# A nanobody at the strand surface of a META domain

The binder covered a patch of β-strands and adjoining loops on a META domain-containing protein from Halomonas, where hydrophobic side chains lay within a rim of charged ones. All structures and outcomes described here were computational predictions, and none was tested by experiment.

Target sequence: MLAACSSAPKDTAETPVADDAKLYGPVVGERWNLLLVGTNERLSLPETPFFRIGKDGRVSGHDGCNRFTGRVQLGDNERIAFSELASTRMACPDQESVQRVTAMLENAYRYLIDHDRLVFFGPDSRVLGGWRQAN

Starting nanobody: EVQLQESGGGLVQAGGSLRLSCAASGRTFSIIAMGWFRQAPGKEREFVAEIRWSDGRTYYADSVKGRFTISRDNAKNTVYLQMNSLKPEDTAVYYCAALLRGEILQYYWGQGTQVTVSS

Computed backbone of the complex, before any changes:
Amino acid sequence: MLAACSSAPKDTAETPVADDAKLYGPVVGERWNLLLVGTNERLSLPETPFFRIGKDGRVSGHDGCNRFTGRVQLGDNERIAFSELASTRMACPDQESVQRVTAMLENAYRYLIDHDRLVFFGPDSRVLGGWRQAN
Amino acid sequence: EVQLQESGGGLVQAGGSLRLSCAASGRTFSIIAMGWFRQAPGKEREFVAEIRWSDGRTYYADSVKGRFTISRDNAKNTVYLQMNSLKPEDTAVYYCAALLRGEILQYYWGQGTQVTVSS
Repeated sequence: MLAACSSAPKDTAETPVADDAKLYGPVVGERWNLLLVGTNERLSLPETPFFRIGKDGRVSGHDGCNRFTGRVQLGDNERIAFSELASTRMACPDQESVQRVTAMLENAYRYLIDHDRLVFFGPDSRVLGGWRQAN
Repeated sequence: EVQLQESGGGLVQAGGSLRLSCAASGRTFSIIAMGWFRQAPGKEREFVAEIRWSDGRTYYADSVKGRFTISRDNAKNTVYLQMNSLKPEDTAVYYCAALLRGEILQYYWGQGTQVTVSS
């Protein structure tokens, strides 16, 4: 007479999980819609570009033609860095404008938030563009 | 719109100091940041320092950290750049800049003031 044994999987080592570092701050969690590339250029794209930064350090959004995802890091003094941006590949009538949107994110170095406006600056502190918070 | 008037440039020996001032007039309530850029002959205009108007946070280019200090006087709508330990590489025209909130994100520029650092 043998009883069936039921056991949970066993691991020989428990890997401690440090508290996950979560992003926080005024840029995180909000949906940001593109206003301008540079200081004064409005783009005409099939969709208004937008993004949202999650607390997990991931960014998702739309580049005007395609959805994209990536990673983001935040640092002291409003330092920001986007990386690993990857998009879907739907046909796009204005790839040059899309490239300017994604280049703005790839070159972003510092941000400034004033009320519902977000401005990105490059490493040279020139304005790269601006976004408006979605309600 | 906003008008910007710089002052305080001049000739100084290496190791010396200058203090630049920039007074703003016009739509000053729309200013969200003020700062300084500089341009040496044959080079692109480069960022030097910025102060956020609402809370006074400051930002500096790496090449000037520890030597330059930006400050403001809200009552006078004036921003200052204290430039210490000047080097010949600091020689440039220095432009005051104001970033205004509005339908465009535009720096308004002053006319510039020459800073020359002799060795």

Residues were numbered sequentially along each chain, without an antibody scheme. Each design was compared with the current lead, the best design up to that point.

## The CDR loops across the site

The CDR3 swap E103->D greatly loosened the predicted grip on the target. Binder E103 had made a backbone hydrogen bond with target R42, and the variant could not be placed reliably. Aspartate keeps the charge but is one carbon shorter, so reach may have mattered, although a backbone contact alone did not explain the loss.

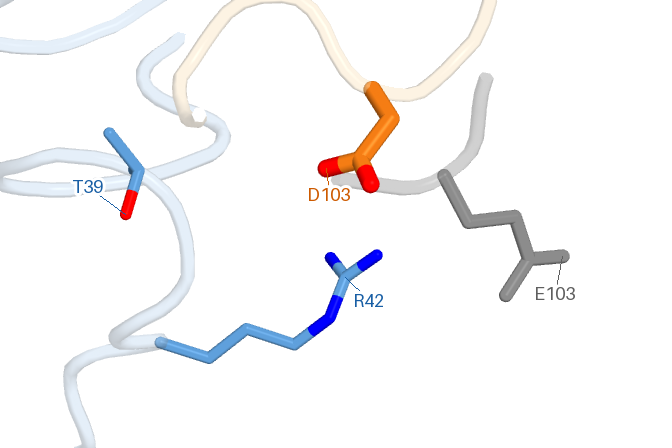
E103->D laid onto the earlier pose, with the old side chain gray, the new one orange, and target T39 and R42 blue. Each close-up shows one of several predicted models, with close polar atoms joined by dashes; the text follows the consensus of the predictions, so the two can differ.

Versus the current lead, L99->Q was predicted to bind far worse. L99 in CDR3 had rested against target F121, whereas the glutamine variant had no dependable pose. A polar amide was probably a poor partner for that aromatic ring.

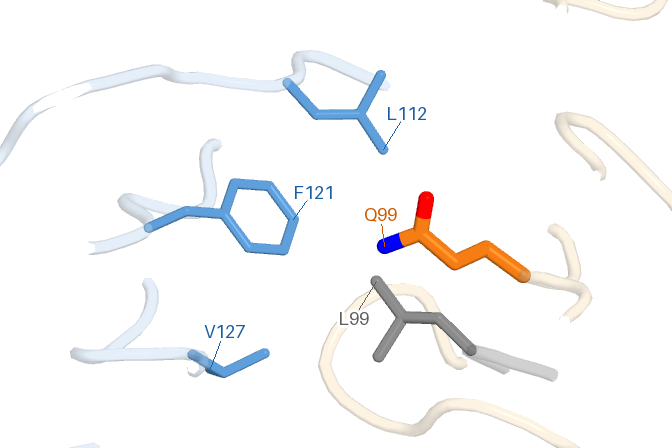
L99->Q beside target L112, F121 and V127.

The modelled grip of the R52->K variant was looser than before. R52 in CDR2 had formed a salt bridge with target E78, and with lysine the binding geometry became uncertain. Positive charge alone seemed insufficient, perhaps because arginine reaches farther and offers more hydrogen bonds.

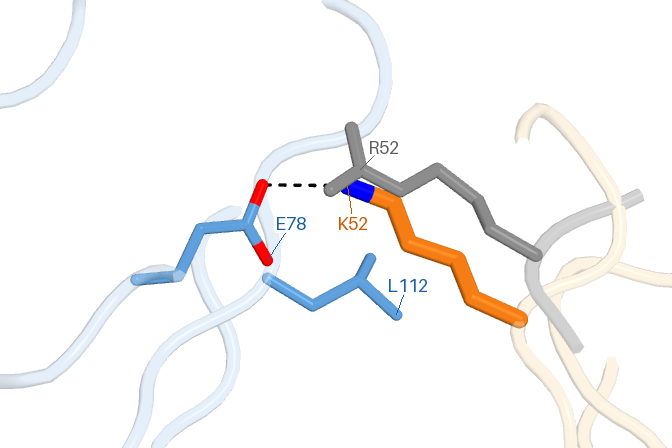
R52->K with target E78 and L112.

Computed binding placed I32->R far below the current lead. I32 in CDR1 had lain against target D114. An arginine might have paired with that acid, but no convincing complex emerged, suggesting that the long, charged side chain fitted poorly.

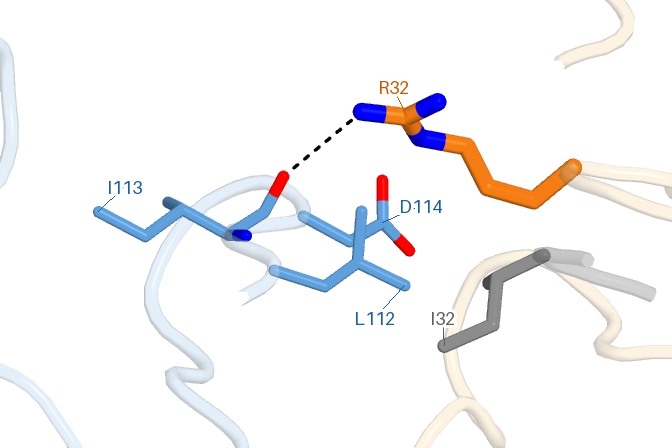
I32->R near target L112, I113 and D114.

When R101->K was assessed against the current lead, its predicted binding was judged far worse. R101 in CDR3 had made a salt bridge with target D114 while both touching and hydrogen-bonding to H115. The variant's position was unresolved, possibly because lysine's single amine could not serve both partners as the flat guanidinium group had.

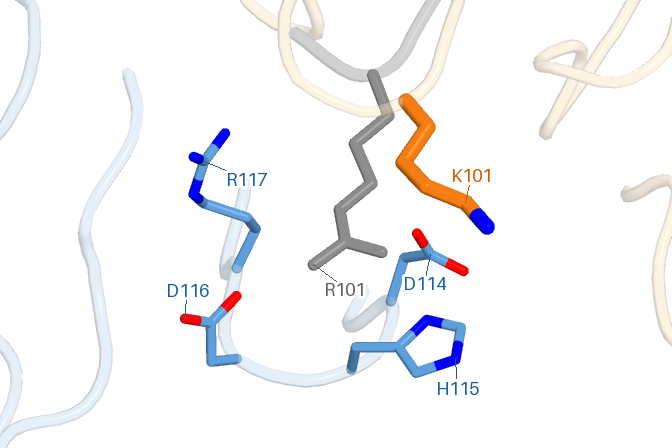
R101->K laid onto the earlier pose, with target D114, H115, D116 and R117.

With I32->A, the expected grip loosened sharply. No trustworthy pose remained to show whether binder residue 32 still met target D114. Since both a longer and a smaller residue had fared badly, the site appeared to suit isoleucine's intermediate, branched shape.

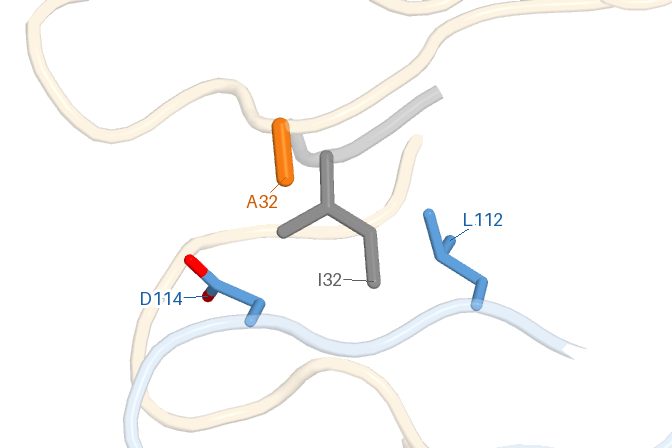
I32->A next to target L112 and D114.

## CDR3 along the strands and loops

Relative to the current lead, Q106->R was predicted to bind much worse. Binder Q106 had only grazed target T39, yet the arginine variant could not be positioned with confidence. So slight a contact did not account for the result.

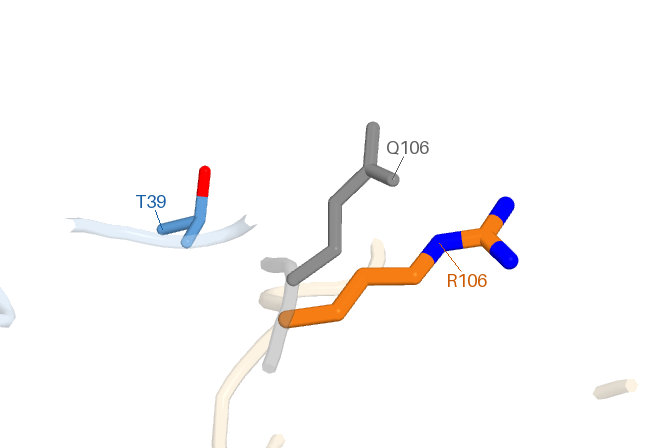
Q106->R alongside target T39.

The Y107->W variant's modelled grip was tighter than before, and it became the current lead. Binder Y107 had leaned on target V127, whereas tryptophan lay against F121 and hydrogen-bonded to the backbone of S125. The indole's broad ring and NH donor plausibly suited this junction of strand and loop. Binder Q106 also settled against target T39, although R101 lost its hydrogen bond to target H115, E103 its backbone bond to R42, and I104 its contact with N40.

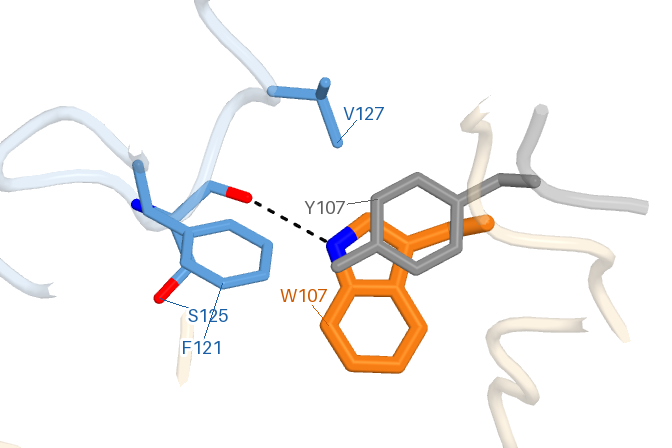
Y107->W among target F121, S125 and V127.

The calculations put R101->M below the current lead. The binder traded its salt bridge with target D114 for methionine packing against R117. Its I104 and L105 gained contacts with target N40 and V127, but L105 left L36, G102 lost its backbone bond to R117, and E103 lost a salt bridge that it made with R42 in the lead. Together with the lysine result, this suggested a specific preference for arginine.

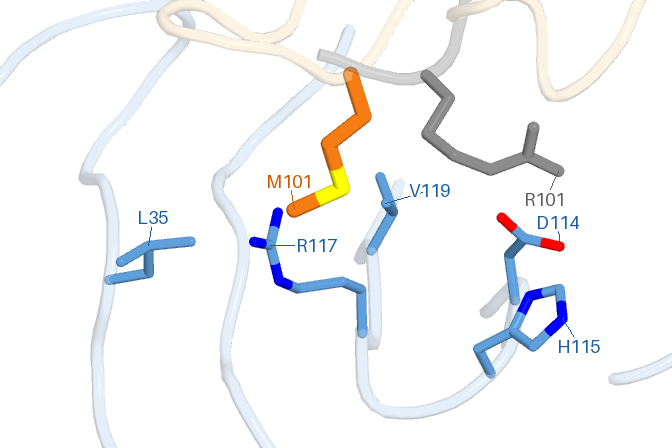
R101->M with target L35, D114, H115, R117 and V119.

Weighed against the current lead, G102->V was judged worse in predicted binding. The binder glycine's backbone had hydrogen-bonded to target R117, which valine merely brushed. Binder L105 also lost its contact with target L36 and its backbone bond to T39. A β-branched residue may have restricted a loop shape that glycine allowed.

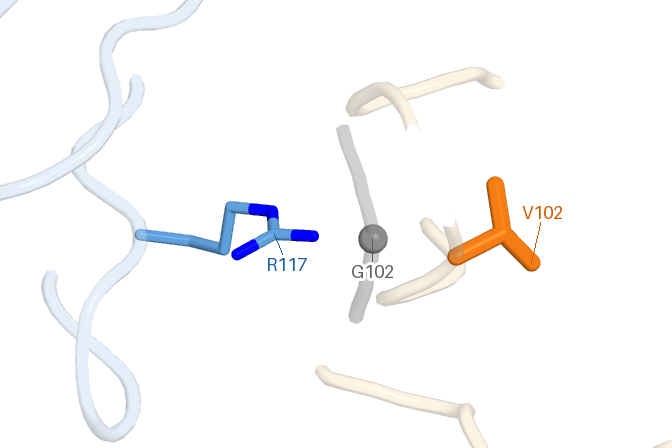
G102->V near target R117, with the old binder laid onto the new pose.

## CDR2 around target E78 and R110

The computed grip slackened greatly with R52->D. In the current lead, binder R52 paired with target E78, hydrogen-bonded to the Y111 backbone and touched L112, despite lying near the like-charged R110. The aspartate variant had no reliable placement. Any attraction to R110 was presumably outweighed by lost reach and repulsion from E78.

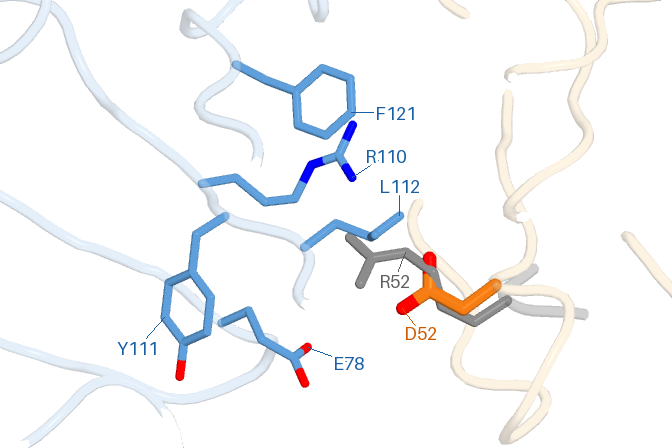
R52->D amid target E78, R110, Y111, L112 and F121.

Compared with the current lead, Y59->L was predicted to bind better, and it was carried forward with W107. Binder Y59 had contacted target N77 and R110, while leucine kept only R110. In CDR3, L99 gained packing with target L112, R101 with D114, and E103 took over from G102 the backbone bond to R117. The benefit may have come partly from this resettling. L105 lost its links to target L36 and T39, which therefore seemed dispensable.

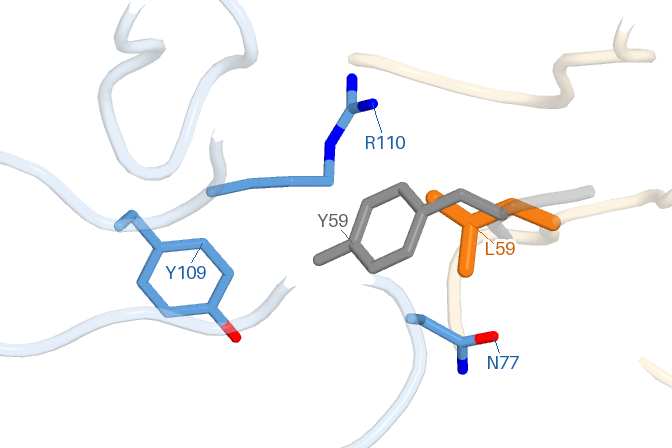
Y59->L beside target N77, Y109 and R110.

## The hydrophobic patch and its rim

The W107->V variant's expected grip was looser than before. Valine scarcely reached target V127 and replaced neither the tryptophan's contact with F121 nor its hydrogen bond to S125. Binder L99, L105 and Q106 also drew away from target L112, R117 and T39, respectively. A large aromatic ring here apparently helped to seat the rest of CDR3.

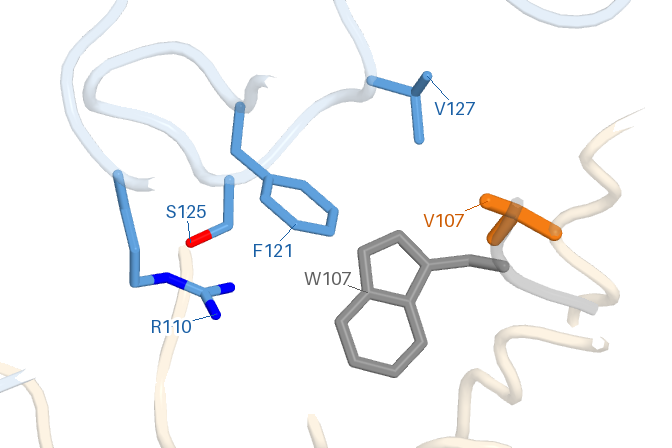
W107->V with target R110, F121, S125 and V127.

Predicted binding placed L105->P far above the current lead, and the swap was kept. Binder L105 had touched target D114, R117 and V119, of which proline retained only V119. Its neighbours gained, however, as E103 met target L36 and I104 met L35 and G129. Proline restricts the backbone, and it may have held CDR3 in a shape that brought these residues onto the strands.

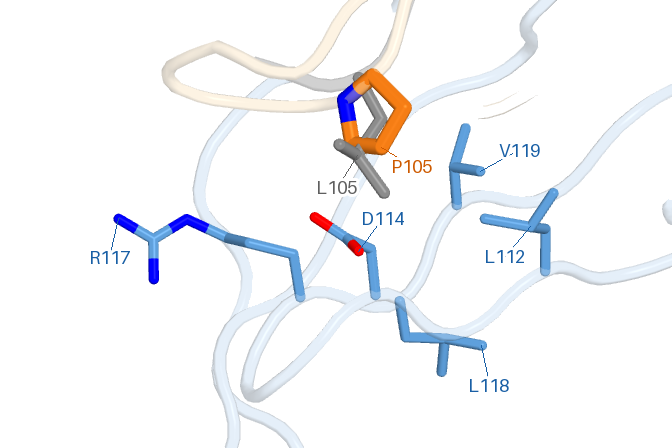
L105->P near target L112, D114, R117, L118 and V119.

Set against the current lead, L59->A was judged far worse in modelled binding. In that lead, binder L59 lay against both target N77 and R110, whereas alanine hardly reached R110. A methyl group was probably too small to cover the surface that leucine or tyrosine could.

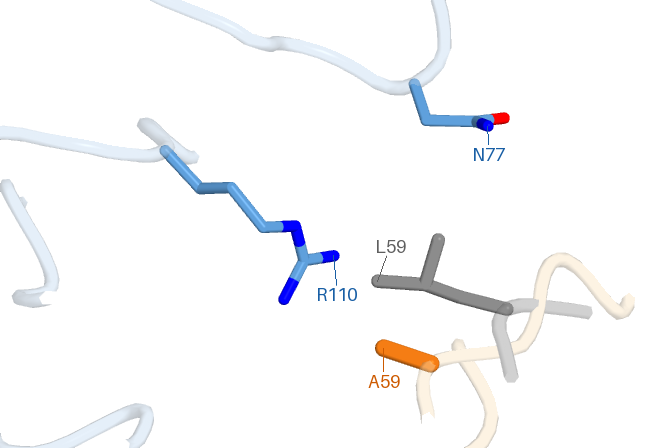
L59->A next to target N77 and R110.

## The assembled interface

The best design combined Y59->L + L105->P + Y107->W. It was predicted to bind far better than the starting nanobody, and its interface was modelled with confidence.

Final nanobody: EVQLQESGGGLVQAGGSLRLSCAASGRTFSIIAMGWFRQAPGKEREFVAEIRWSDGRTLYADSVKGRFTISRDNAKNTVYLQMNSLKPEDTAVYYCAALLRGEIPQWYWGQGTQVTVSS

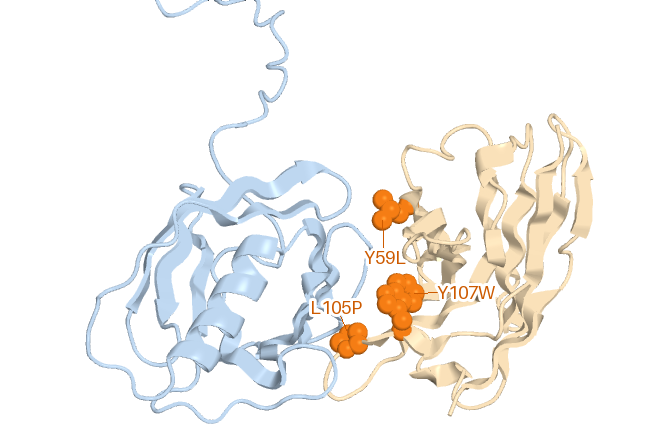
The final complex, with the target pale blue, the binder pale orange and the side chains that differ from the start as orange spheres.

The predictions favored a binder that laid hydrophobic CDR3 residues across the target's strands: leucine at 99 on L112 and F121, proline at 105 on V119, and tryptophan at 107 on F121 with a hydrogen bond to S125. Binder I104, which was never varied, covered target L35, L36, G129 and G130. At the rim, they favored arginines at 52 and 101 opposite target E78 and D114, glutamate at 103 opposite R42, and mid-sized aliphatic residues at 32 and 59, against L112 and R110, respectively. Binder E50 and R57 added salt bridges with target R110 and E78, and framework F37 and F47 touched S125, although none of these was varied either.

The changes to avoid, on these predictions, were shrinking binder positions 32 or 59 to alanine or 107 to valine, making 99 polar, placing arginine at 32 or 106, and replacing G102 with a branched residue. At 52, 101 and 103, even swaps that preserved charge weakened predicted binding, suggesting that this target required the length and shape of those side chains as well as their charge.